Researcher: The target is the Halobacterial output domain-containing protein from Halohasta.

Target sequence: MIEDLSPTPADSTGTQTHSFTPSADQSIDVSIIRAVASVSGVDPLSLEPRLYDVVDPDALKRLLNSASSEMRITFLFGVYEVSVTGDGHIFVRDDTTAVQ

Starting minibinder: DEEIDIRINVQIDEDGRKRIIVRVRGEGNPMTITFDENAEDKVEEIAKLLLRLIARRSGSYEAVEAILEVILALLKEILKRLKQ

This is the structural model for those sequences.
Amino acid sequence: MIEDLSPTPADSTGTQTHSFTPSADQSIDVSIIRAVASVSGVDPLSLEPRLYDVVDPDALKRLLNSASSEMRITFLFGVYEVSVTGDGHIFVRDDTTAVQ
Amino acid sequence: DEEIDIRINVQIDEDGRKRIIVRVRGEGNPMTITFDENAEDKVEEIAKLLLRLIARRSGSYEAVEAILEVILALLKEILKRLKQ
Repeated sequence: MIEDLSPTPADSTGTQTHSFTPSADQSIDVSIIRAVASVSGVDPLSLEPRLYDVVDPDALKRLLNSASSEMRITFLFGVYEVSVTGDGHIFVRDDTTAVQ
Repeated sequence: DEEIDIRINVQIDEDGRKRIIVRVRGEGNPMTITFDENAEDKVEEIAKLLLRLIARRSGSYEAVEAILEVILALLKEILKRLKQ
């Protein structure tokens, strides 16, 4: 017998992690913008806040290029928690602050 | 002026891999950077790039210089322990 513990929306406040594989043809900052825009359902060119208002994109790229694939940088981008690994994978989780 | 809090932890996972976790908190946008012991040859470069991320948020070069010395000292000590 399988116990069904499908919680109501109140227990699962929309915490879902979306993963994105790297594209060899675009820089990591563009990839982050596209990933967050995809999750939020908006045009990447209209995405707010702007990435450069959240992090220094050049420093971010240099850090990711200078370390092994085990490096992970996690920061908030609007209401999303964004994680980027040294090999270019991107994880976007919504409602991180809204869980509380 | 918001104060910037920097914490550096080392974790050893079940695989025996050592991870260095740097958390930066300030004006409400926390940042976490995780890297492993393979980055030891690049610790000074990593510290400089971390400071660029922090300085953009703080806007004070006097605070940046003090923070750099703390980060470098802590990272060097952590990497020394990982080699021992």

Modeller: All structures and outcomes here are computed, so anything said about binding is a prediction rather than a measurement.

Researcher: What does L68R do in the binder's second helix?

Modeller: It ranks higher and is kept. Neither side chain holds a contact with the target. Elsewhere, binder E45 gains a salt bridge to target R62 and rests against L63, while binder K48 nears the like-charged R62. How the change causes this is unclear.

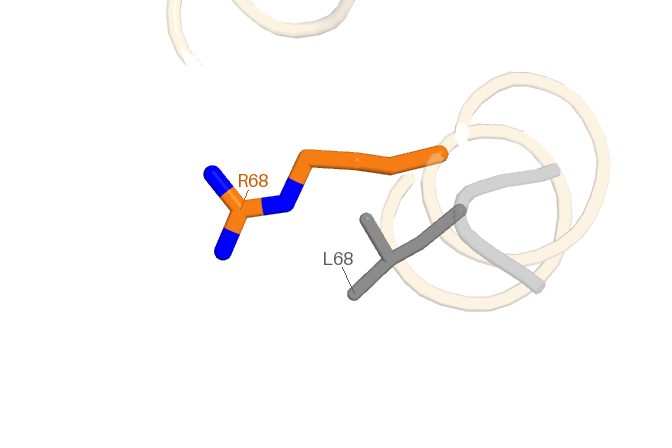
Binder change L68R, with no target residue near enough to draw; close-ups show old side chains in gray, new ones in orange and target residues in blue. Each close-up shows one of several predicted models, with close polar atoms joined by dashes; the description keeps to bonds found in a majority of the models.

Researcher: And M31I/K42Y, in the third strand and the following loop?

Modeller: The design ranks far worse and is dropped. Binder M31 lay against target V55, while K42 touched L63 and hydrogen-bonded to S66. Now no reliable pose emerges. A bulky ring may not fit where the flexible lysine does, but the changes aren't separated.

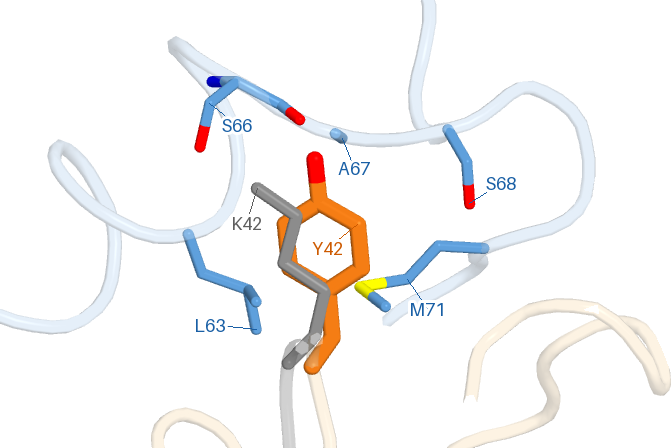
K42Y laid onto the earlier pose, with target L63, S66, A67, S68 and M71.

Researcher: What about G16N/P30A, in the second and third strands?

Modeller: The predicted effect is positive, and both carry forward. Position 16 stays off the interface. Binder A30 keeps proline's contact with target L76 and adds a backbone hydrogen bond to it. Alanine has the backbone NH that proline lacks, so better strand pairing is a plausible reason.

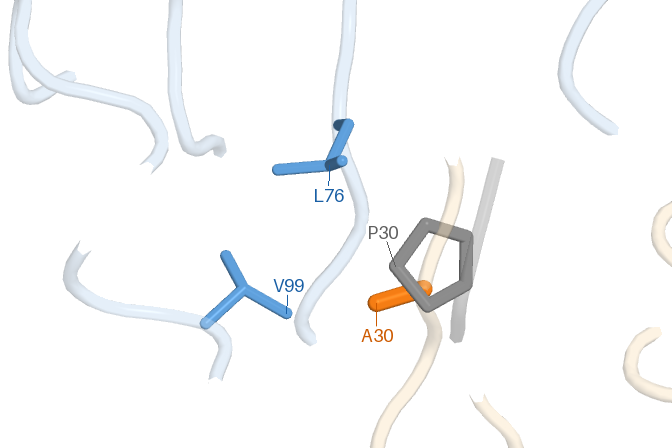
P30A beside target L76 and V99.

Researcher: How does R25Y/T34Q compare?

Modeller: It ranks about level with the best design so far and isn't kept. Binder position 25 loses a glancing contact with target Q100, and M31 loses one with F75. Q34 pairs with target R72 through the backbone just as threonine did, which may explain the tolerance.

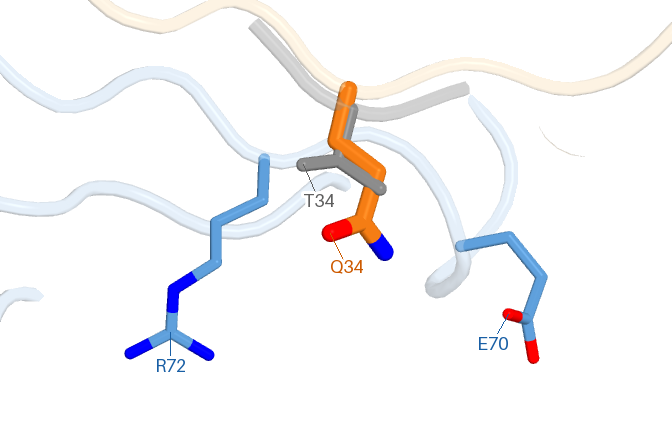
T34Q beside target E70 and R72.

Researcher: And I46L/R56L, both in the first helix?

Modeller: That ranks lower and is discarded. Binder L46 retains target L63 and adds M71, and binder L49 also reaches L63. But position 56 gives up its hydrogen bond to the backbone of target D53, which leucine's side chain cannot make. That loss may outweigh the added packing.

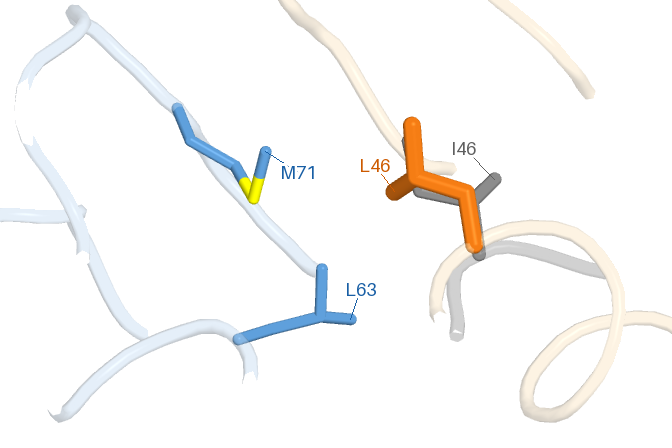
I46L beside target L63 and M71.

Researcher: What comes of E14K/E45L/R56K?

Modeller: It ranks better, becoming the best design so far. Binder loop position 14 stays clear of the target, and K56 preserves the bond to target D53. In the first helix, L45 trades the salt bridge with target R62 for nonpolar contact spanning A59, R62 and L63. Binder K48 leaves R62 and pairs with target D56. Both the packing and the better charge match could contribute.

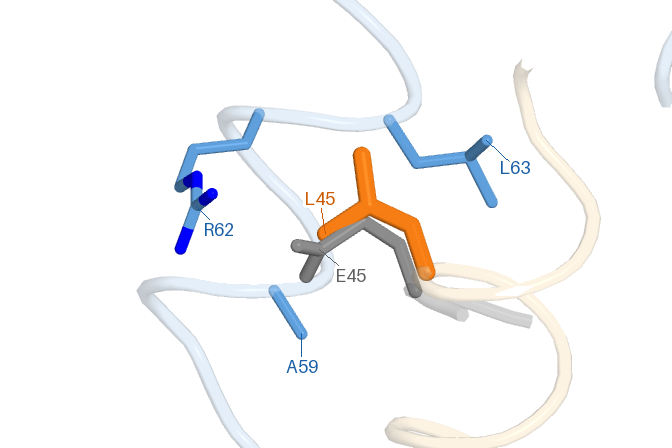
E45L beside target A59, R62 and L63.

Researcher: What does M31H do alone?

Modeller: Its predicted effect is strongly negative, so methionine stays. The binder side chain moves from target V55 to F75. Binder R17 gains a salt bridge with target E70, but binder D36 approaches that same negative charge. A polar ring probably suits the hydrophobic patch around position 31 poorly.

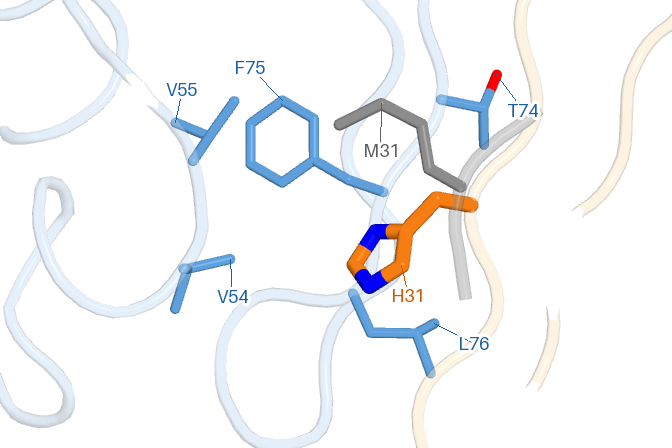
M31H among target V54, V55, T74, F75 and L76.

Researcher: How about F35Y/D36T/K42R, at the end of the third strand and beyond?

Modeller: The design ranks much lower and is set aside. Binder Y35 sits more firmly against target M71, T36 only grazes E70, and R17 bridges to E70. Binder R42 keeps target L63 and S66, adding a hydrogen bond to S66 but losing A67. These contacts don't explain so large a fall.

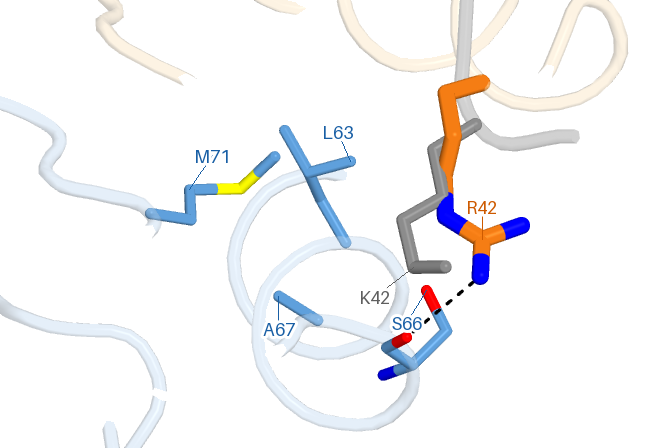
K42R beside target L63, S66, A67 and M71.

Researcher: And A73R, in the second helix?

Modeller: The ranking is essentially unchanged, and it isn't adopted. Neither binder residue has a lasting contact with the target.

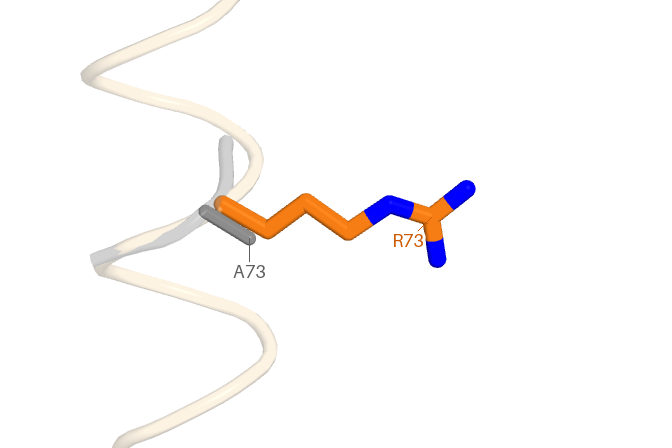
A73R, with no target residue near enough to draw.

Researcher: What happens with M31E/L49K?

Modeller: It ranks far lower and is rejected. Binder M31 covered target V55, and L49, in the first helix, covered A59 and L60. The variant has no dependable pose. Both changes bring charge to nonpolar surfaces, where shedding water is costly, so either could be responsible.

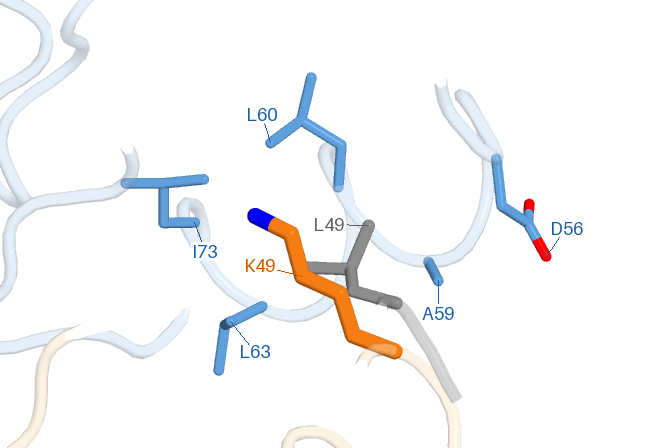
L49K laid onto the earlier pose, with target D56, A59, L60, L63 and I73.

Researcher: How does T34F/K42V/K48F fare?

Modeller: Far worse than the best design so far, which stands. Binder F34 keeps its backbone pairing, but V42 loses target S66 and A67. F48 exchanges the salt bridge to target D56 for packing against Y52, V55 and D56. The binder shifts, parting its I46 from target L63 and its L49 from A59. New contacts, including binder E44 with target R62, apparently don't compensate.

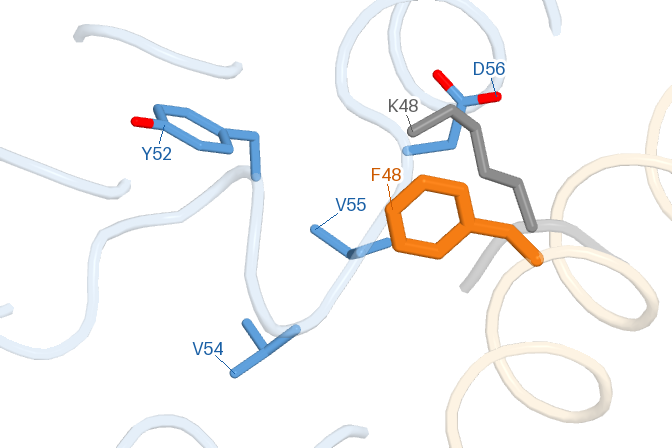
K48F with target Y52, V54, V55 and D56, the old binder laid onto the new pose.

Researcher: And I46R by itself?

Modeller: The predicted effect is sharply negative, so isoleucine remains. Binder I46 rested on target L63, and with arginine no convincing complex forms. A long, charged side chain seems unsuited to this greasy spot.

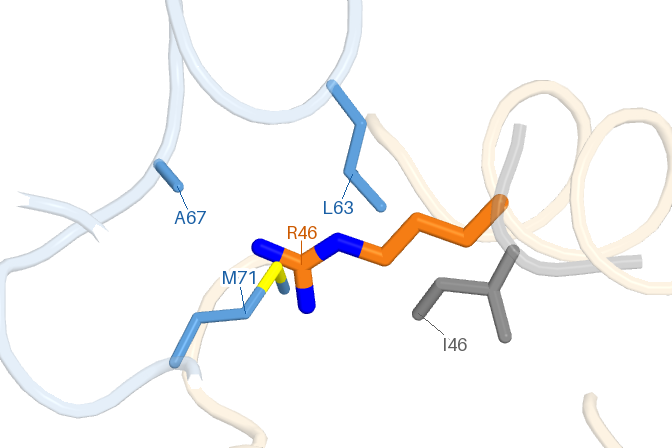
I46R laid onto the earlier pose, with target L63, A67 and M71.

Researcher: What about M31V/K48Y/L49H?

Modeller: It ranks much worse and goes no further. Binder V31 leaves target V55 and only skims the strand at I73 to F75. Y48 loses the bridge to target D56, and H49 moves from A59 and L60 to R62 and L63. The pose shifts, and although binder R52 gains salt bridges to target D56 and D58, weakened hydrophobic anchoring may matter more.

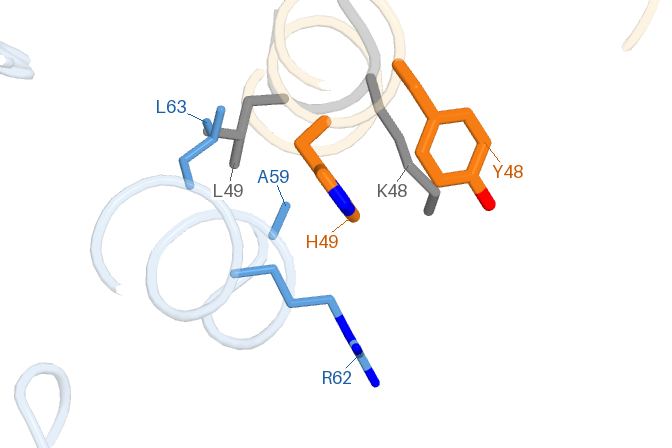
L49H and K48Y with target A59, R62 and L63, the old binder laid onto the new pose.

Researcher: And G28L/I33N/L45M?

Modeller: The ranking drops steeply, and none is retained. Binder loop residue G28 brushed target L76, I33 lay against I73, and L45 against A59, R62 and L63. No trustworthy pose remains. Polar asparagine facing target I73 is a reasonable suspect, though it isn't tested alone.

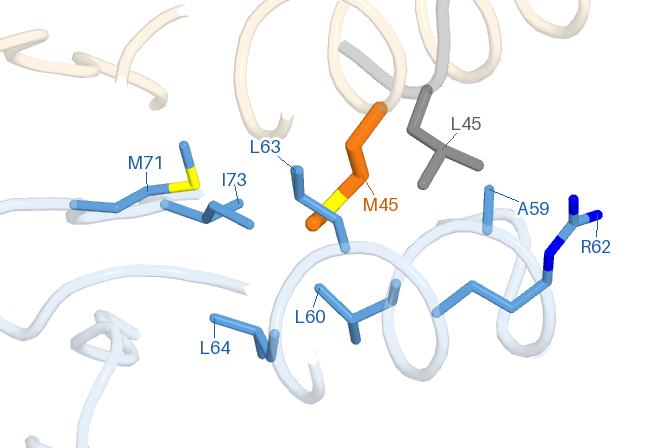
L45M laid onto the earlier pose, with target A59, L60, R62, L63, L64, M71 and I73.

Researcher: What does L49R do?

Modeller: It ranks far worse, so leucine stays. Binder L49's contact with target A59 and L60 gives way to an uncertain pose. This single change suggests the site rejects positive charge, consistent with the design containing L49K.

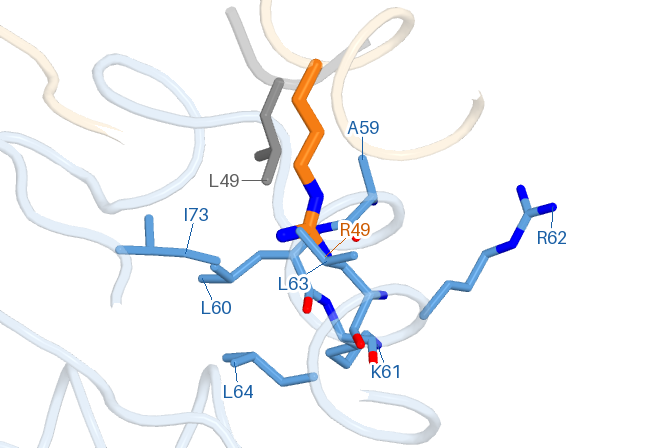
L49R laid onto the earlier pose, with target A59, L60, K61, R62, L63, L64 and I73.

Researcher: How does M31I/K48A/R52H do?

Modeller: It ranks higher, and all three are kept. Binder I31 moves from target V55 to I73 and F75, while A48 gives up the bridge to D56. In the first helix, binder H52 keeps arginine's hydrogen bonds to the backbone of target Y52 and V55, and extends its packing from V55 to Y52 and D56. Binder L53 gains target V54, though K56 loses its bond to D53's backbone. Broader packing may explain the gain. With M31I tolerated here, K42Y looks the likelier cause of that earlier pair's fall.

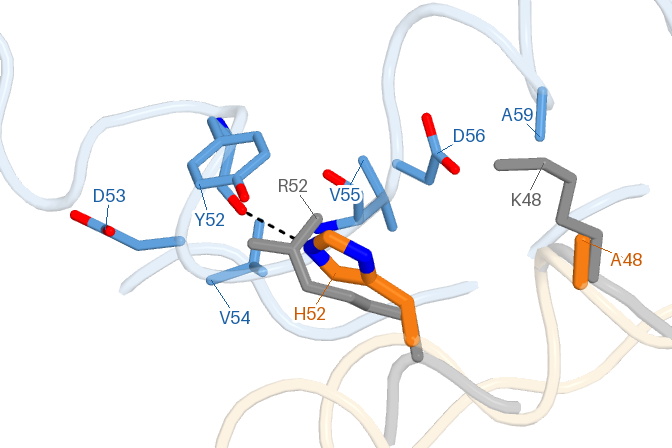
R52H and K48A with target Y52, D53, V54, V55, D56 and A59.

Researcher: Which design is best overall?

Modeller: That one, which ranks far above the start and has a confidently predicted interface. It carries E14K/G16N/P30A/M31I/E45L/K48A/R52H/R56K/L68R.

Its sequence: DEEIDIRINVQIDKDNRKRIIVRVRGEGNAITITFDENAEDKVELIAALLLHLIAKRSGSYEAVEAIREVILALLKEILKRLKQ

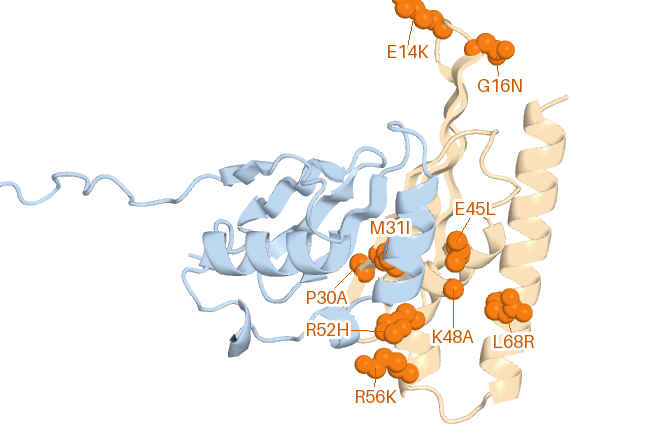
The final complex, target pale blue and binder pale orange, with side chains that differ from the start as orange spheres.

Researcher: What does this target want from a binder?

Modeller: The predictions favor a strand and a helix working together. Binder positions 30, 32 and 34 pair through the backbone with target L76, T74 and R72, preferably without proline at 30. Between them, hydrophobic I31 and I33 meet the target's I73 and F75.

On the helix, aliphatic residues at binder positions 45, 46, 49 and 53 cover target A59, L60, L63 and V54. Around that core, the favored binder has K42 against target L63 and S66, H52 bonding to the backbone of target Y52 and V55, and K56 forming a salt bridge with target D53.

The clearest things to avoid are histidine at binder position 31 and arginine at 46 or 49. Replacing K42, making 33 polar or putting an aromatic at 48 also looks risky, though each appears only alongside other changes.